Scientist: A lone tryptophan sits on a helix in the binding site of this target, a putative zinc finger/helix-turn-helix YgiT family protein from Burkholderiales. The binder is a nanobody, numbered sequentially along its chain.

Target: MKCPVCGATELVRDTRNIPFSYKGRTTIVSDVTGEFCDACGESLLAPDDAARWMKEIHDFKRGVDATLARAGNRPTK

Starting nanobody: DVQLQESGGGLVQAGGSLRLSCAASGSIDIFLNQGWWRQAPGKEREFVARIRSSGDTKLADSVKGRFTISIDSAENTLALQMNRLKPEDTAVYYCFATLSRPYWGQGTQVTVSS

Backbone model:
């Protein structure tokens, strides 16, 4: 399937670890399966992986916010 | 289903600035990639800028040093700051975002007069 964003190349089905950053903190969501475009860097997640991705980053954001609340709202270190 | 809505387009003189915003019906933090493409009349759509979930950014060579892409999680918006605008920046600007599929806005017109 051609990349639906750039149209330049075929998507590659792969499983990758994808980083997410929030308020100066970073996590990595492991073993995310999707279709990847090596030309433009686009990623399209499989449905179950998208659902897990959303849950994991939600939990991560909640943890970061709780930590910063205890530290007096310092979003950068 | 995700809906994207651009705002901030308009008419501006060369050398001026505009700030485009893209609002999503859900949280924008869920997207792995989000950014902007533009299309001038009679031309192919061209890449402008994108930001990844990691925070990494990429801008087209034609806009480097003039445009800045950012995410405001608190306001739930993707932004494109456009400075030192030129007549060749005249186009319809489309917001895009991806998760399990691509999502596109309807576009906003930017017109730069000399």
């Amino acid at each position: 399937m051609k990349c639906p964003v750039c149209g330049a190349t075929e998507l590659v089905r792969d499983t990758r670890n994808i980083p997410f950053s929030y308020k100066g903190r970073t996590t990595i969501v492991s073993d995310v399966t999707g279709e990847f475009c090596d030309a433009c860097g686009e990623s399209l997640l499989a449905p179950d992986d998208a659902a897990r991705w959303m849950k994991e980053i939600h939990d991560f954001k909640r943890g970061v916010d709780a930590t910063l609340a205890r530290a007096g709202n310092r979003p950068t270190k | 289903d995700v809906q994207l809505q651009e705002s901030g387009g308009g008419l501006v003189q060369a050398g001026g600035s505009l700030r485009l915003s893209c609002a999503a019906s859900g949280s924008i933090d869920i997207f792995l990639n989000q950014g902007w493409w533009r299309q001038a009349p009679g031309k192919e759509r061209e890449f402008v800028a994108r930001i990844r979930s990691s925070g990494d950014t990429k801008l087209a060579d034609s806009v480097k040093g003039r445009f800045t892409i950012s995410i405001d999680s608190a306001e739930n918006t993707l932004a494109l700051q456009m400075n030192r605008l030129k007549p060749e920046d005249t186009a319809v600007y489309y917001c895009f975002a991806t998760l399990s599929r691509p999502y596109w806005g309807q576009g906003t017109q930017v017109t730069v007069s000399s």

Colleague: All structures and binding effects here are computed, and would need confirming by experiment.

Scientist: Does binding get better or worse if the nanobody takes D to S at position 29, S to G at 53 and L to I at 99?

Colleague: Far worse, by prediction. Binder D29 in CDR1 originally forms a salt bridge with target K61, while S53 in CDR2 hydrogen-bonds to the target's P19 backbone. Losing those side chains may matter, but no reliable complex emerges to show it.

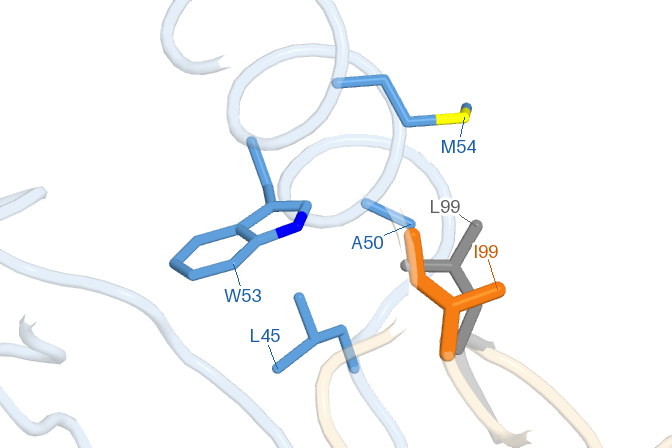
L to I at position 99, with the old side chain gray, the new one orange, and target L45, A50 and M54 blue. Throughout, dashed lines are the polar contacts of just the one model drawn; some don't hold up in repeat predictions, and the text doesn't count them.

Scientist: Do S to K at position 54, L to F at 99 and S to G at 100 strengthen, weaken or preserve binding?

Colleague: They weaken it greatly, by this estimate. Binder L99 in CDR3 rests against target A50 and M54. A ring might crowd that helix, though the new binding geometry is uncertain.

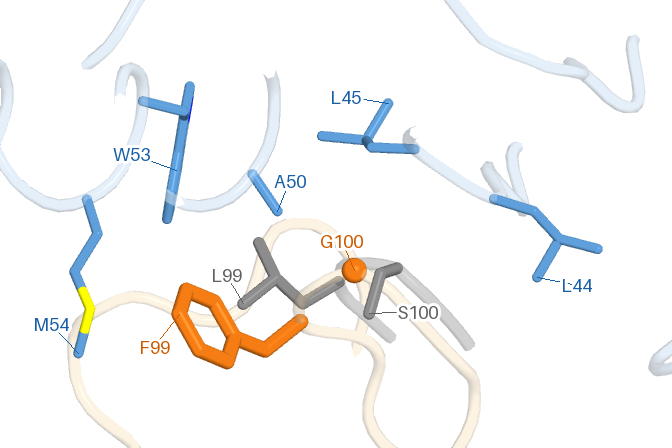
L to F at position 99 and S to G at 100, with target L45, A50 and M54.

Scientist: Do D to W at position 29 and S to Y at 54 make a better binder?

Colleague: No, a poorer one is predicted. The tryptophan trades the salt bridge for contact with target M54. The tyrosine still meets target P19 but loses the backbone hydrogen bond to S21. The extra packing apparently cannot repay those polar losses.

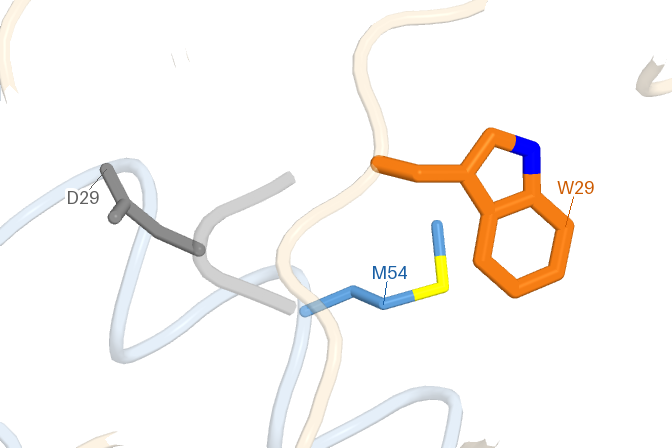
D to W at position 29 with target M54, the old binder overlaid on the new pose.

Scientist: With T to F at position 98 and S to L at 100, does it bind less well?

Colleague: Yes, far less well in the prediction, with no dependable placement. Binder T98 hydrogen-bonds to target E42 and the S43 backbone, and phenylalanine has no hydroxyl to do that.

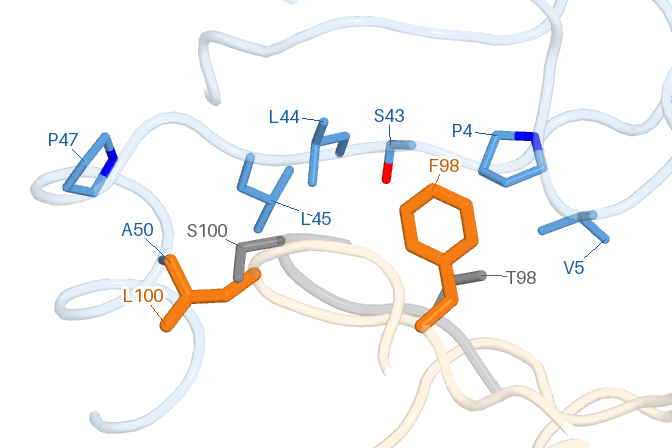
T to F at position 98 and S to L at 100, with target S43, L44 and A50.

Scientist: Would I to F at position 30 and L to V at 99 make the complex more or less stable?

Colleague: Less stable, as modelled. Position 30 still touches target M54 and I57, position 99 still touches target A50 and M54, and both keep their backbone hydrogen bonds. The contacts don't explain the drop.

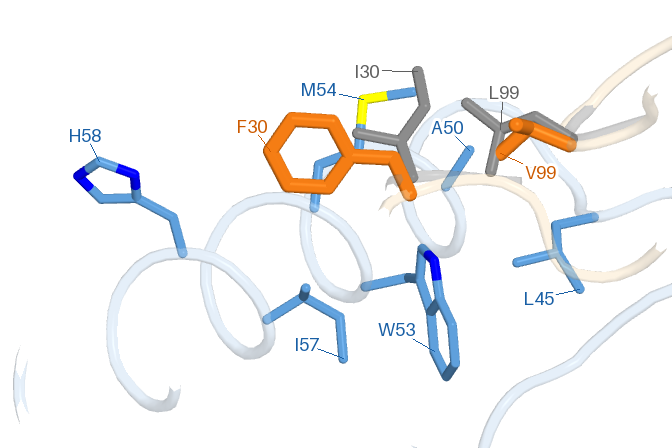
L to V at position 99 and I to F at 30, with target A50, M54 and I57.

Scientist: Does a design with L to S at position 32 and L to M at 99 outperform the start?

Colleague: No, it is predicted to underperform badly, and cannot be placed reliably. Binder L32 nestles among target I18, S43, L45 and that tryptophan, W53. Small, polar serine probably leaves this mostly hydrophobic pocket underfilled.

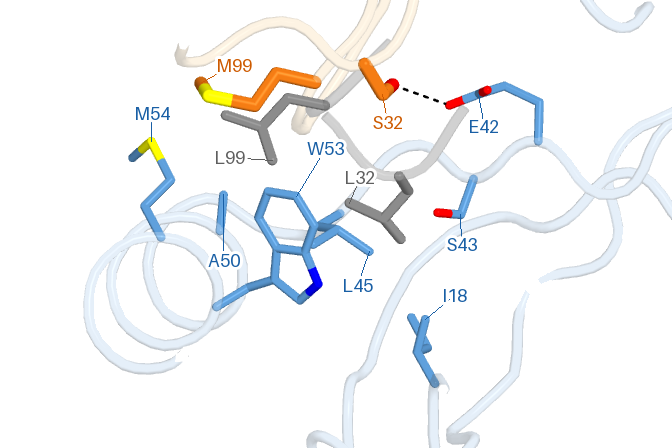
L to M at position 99 and L to S at 32, with target I18, L45 and W53.

Scientist: Is binding better or worse with I to F at position 30, L to I at 99 and P to R at 102?

Colleague: Worse, the prediction suggests. The phenylalanine adds target H58, and position 99 keeps its contacts. The arginine meets target V5 but gives up proline's packing against P4 and L44, a possible cost.

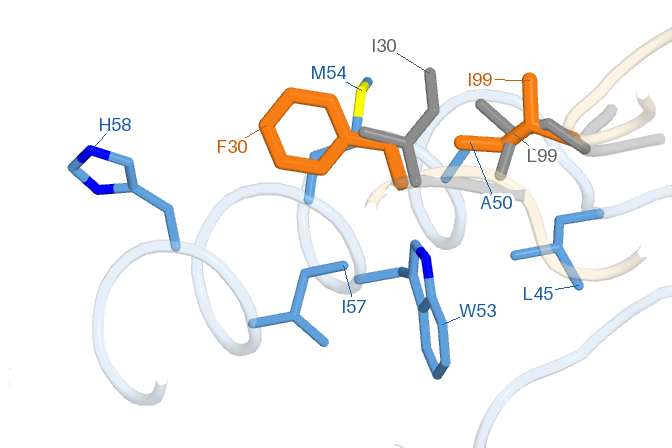
L to I at position 99 and I to F at 30, with target A50, M54 and H58.

Scientist: What is your estimate for N to I at position 33, F to N at 96 and T to L at 98?

Colleague: Binding weakens, by this estimate. Positions 33 and 96 now only graze their target partners, E42 and V5. The leucine touches target E42 without threonine's hydrogen bonds, probably a poor match for a carboxylate.

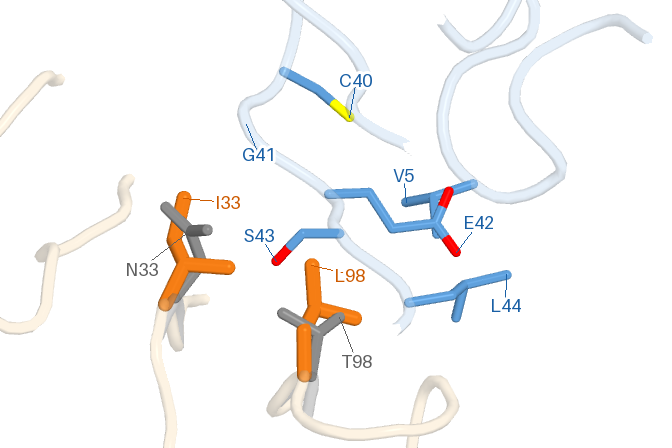
T to L at position 98 and N to I at 33, with target G41, E42 and S43.

Scientist: Is the version with R to Y at position 52, T to Y at 98 and S to M at 100 a better binder?

Colleague: No, it is predicted to be much poorer. Position 52 still meets target G41, and the methionine gains target P47 and A50. Binder Y98 makes neither of threonine's hydrogen bonds, suggesting that a hydroxyl there needs a short reach.

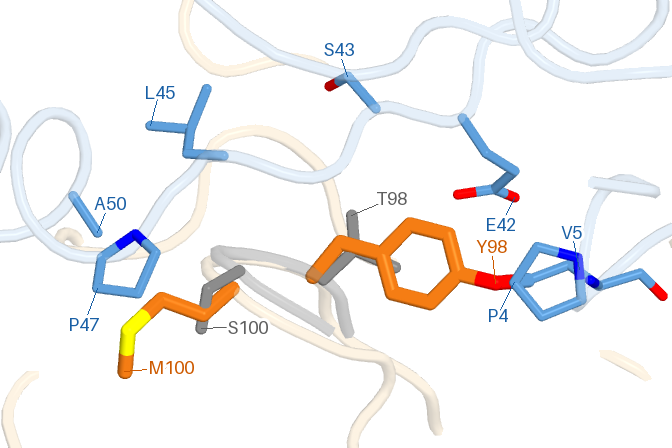
T to Y at position 98 and S to M at 100, with target E42, P47 and A50.

Scientist: Does it bind less well with L to F at position 32, N to A at 33 and S to I at 100?

Colleague: Yes, much less well, as computed. Phenylalanine may overfill the leucine's pocket, and alanine may lose touch with target E42, but there is no trustworthy structure to check.

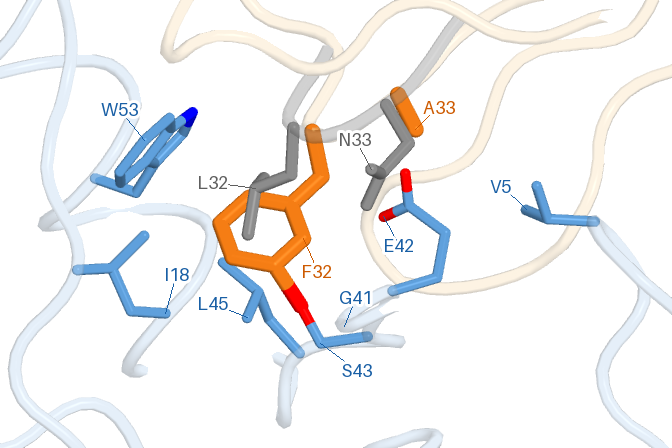
L to F at position 32 and N to A at 33, with target I18, E42 and W53.

Scientist: Would N to R at position 33, R to L at 52 and D to S at 56 change the complex's stability?

Colleague: It is modelled as about equally stable, so the start remains the best design so far. Binder R33 gains a salt bridge with target E42 and a hydrogen bond to the C40 backbone. Lost packing at binder positions 32, 52 and 96 may offset that. Position 56 has no steady contact either way.

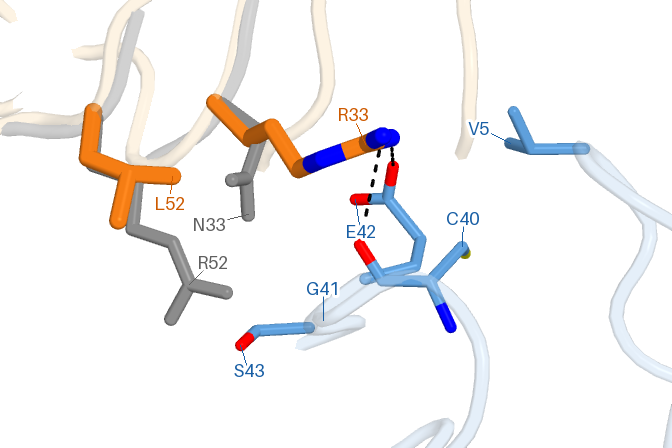
N to R at position 33 and R to L at 52, with target C40, G41 and E42.

Scientist: Does the design with L to F at position 32, S to W at 100 and P to W at 102 outperform the start?

Colleague: No, predicted binding falls steeply, without a credible complex. Three large rings replace smaller residues around target L44 and L45, so crowding is plausible.

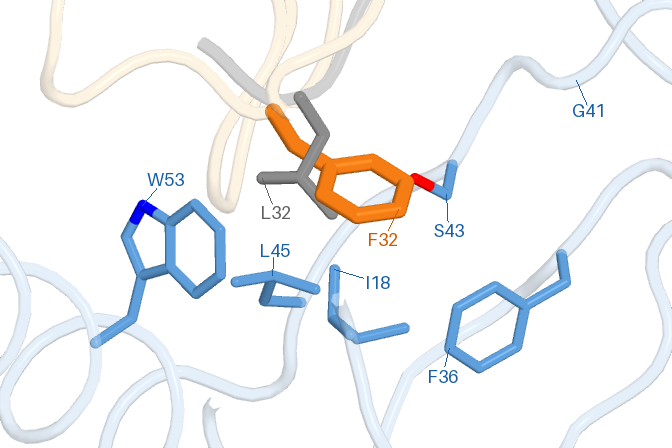
L to F at position 32, with target I18, L45 and W53.

Scientist: Does binding get better or worse with S to D at position 54, F to Y at 96 and S to I at 100?

Colleague: Far better, by prediction, and all three carry forward. Binder Y96 keeps its ring against target V5 and adds a hydrogen bond to E42. The aspartate preserves serine's contacts, while the isoleucine only brushes the target. The new bond may help, but its effect isn't isolated.

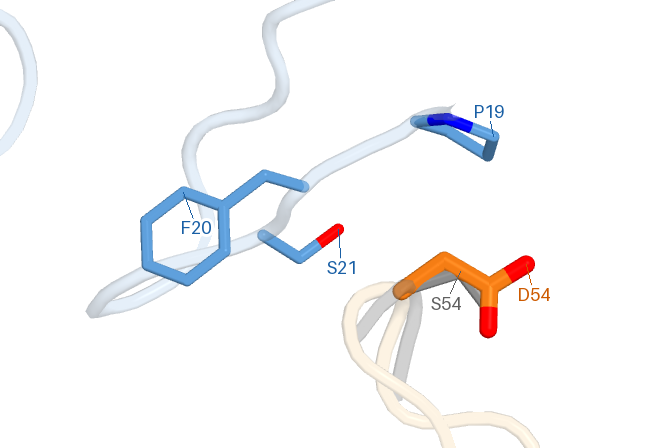
S to D at position 54, with target P19, F20 and S21.

Scientist: On that design, do T to S at position 98 and L to I at 99 strengthen, weaken or preserve binding?

Colleague: They strengthen it, by this estimate, and both stay. Serine packs less than threonine but retains the hydrogen bond to target E42. Isoleucine keeps leucine's packing and its backbone bond to target L45. These contacts leave the gain unexplained.

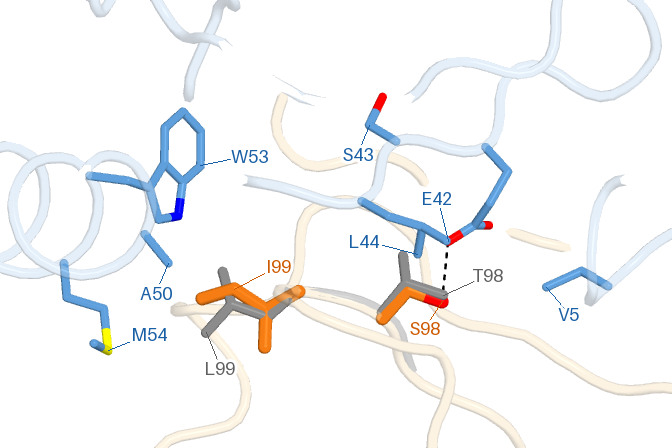
L to I at position 99 and T to S at 98, with target E42, A50 and M54.

Scientist: Do D to W at position 29, S to N at 53 and D to W at 54 improve on the best design so far?

Colleague: No, a poorer binder is expected. All three still touch the target, but the salt bridge to its K61 and the hydrogen bonds to its P19 and S21 disappear. That strand edge seems to need hydrogen-bond partners more than bulk.

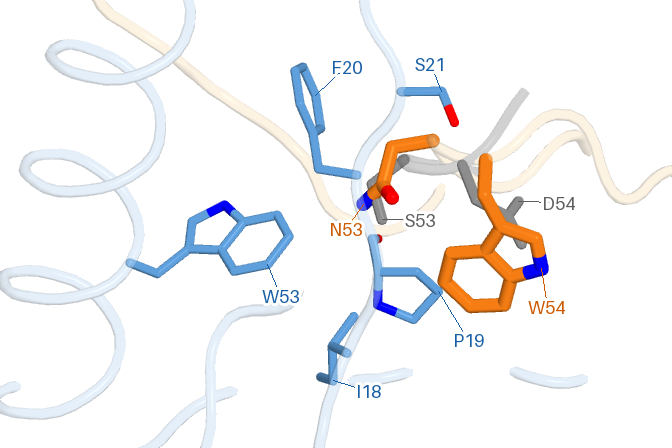
S to N at position 53 and D to W at 54, with target P19, F20 and S21.

Scientist: With I to F at position 30, R to L at 52 and R to E at 101, does it bind less well?

Colleague: No, it is predicted to bind better, and all three are kept. The phenylalanine retains isoleucine's contacts, the leucine settles against target G41, which arginine only skimmed, and position 101 stays peripheral. Binder N33 and R50 gain hydrogen bonds to target E42 and the C40 backbone, respectively, so the benefit may be indirect.

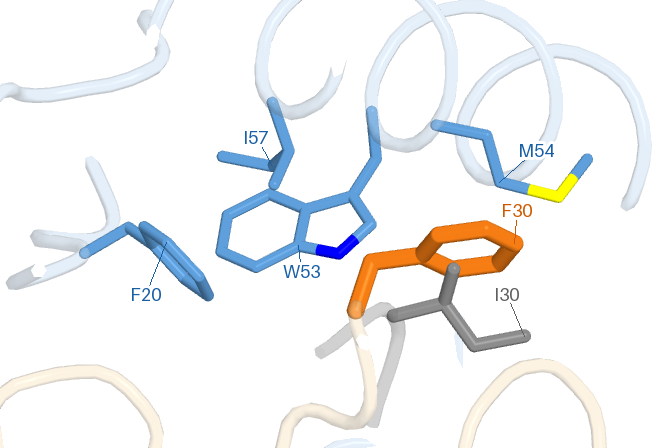
I to F at position 30, with target W53, M54 and I57.

Scientist: Would D to Q at position 29 and L to W at 32 make the complex more or less stable?

Colleague: Far less stable, as modelled, with no convincing placement. Glutamine lacks the charge that pairs with target K61, and tryptophan is probably too large for the leucine's pocket.

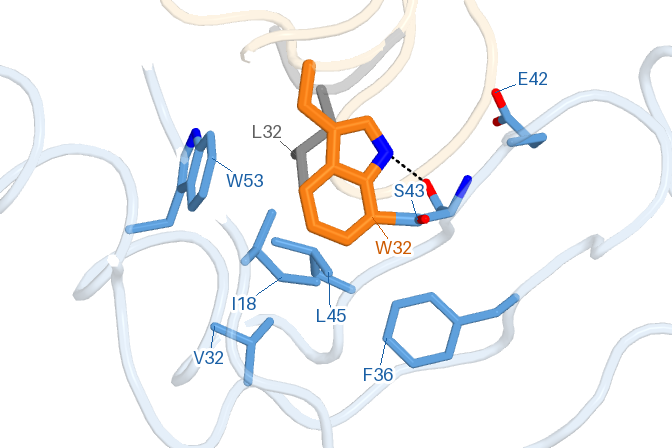
L to W at position 32, with target I18, L45 and W53.

Scientist: Which design is best overall?

Colleague: The one carrying F30, L52, D54, Y96, S98, I99, I100 and E101. It is predicted to bind far better than the start, with a confidently modelled interface.

Its sequence: DVQLQESGGGLVQAGGSLRLSCAASGSIDFFLNQGWWRQAPGKEREFVARILSDGDTKLADSVKGRFTISIDSAENTLALQMNRLKPEDTAVYYCYASIIEPYWGQGTQVTVSS

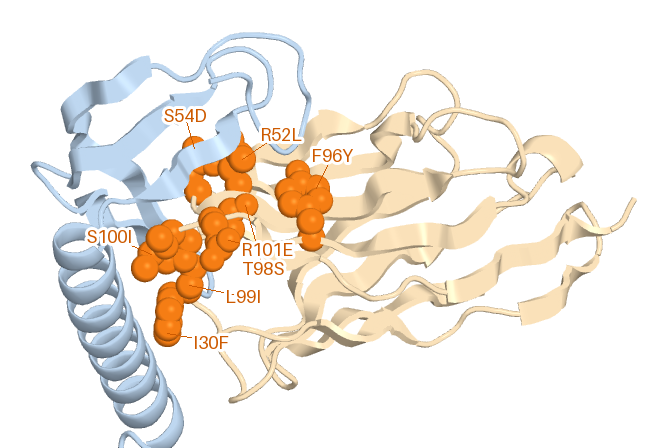
The whole final complex, with the target pale blue, the binder pale orange and side chains that differ from the start as orange spheres.

Scientist: So what does this target want from a binder?

Colleague: The predictions favor leucine at binder position 32 beside target W53, aspartate at 29 opposite target K61, and hydrophobic side chains at 30 and 99 against the helix. They favor hydrogen bonds to target E42 from binder N33, Y96 and a small hydroxyl residue at 98. Binder S53 and a compact residue at 54 pair with the target's strand edge, while binder W37, P102 and W104 cover target V5.

They argue against resizing position 32, removing the charge at 29, or adding bulk at 54 or 98. Because the substitutions always come in groups, each of these preferences is an inference.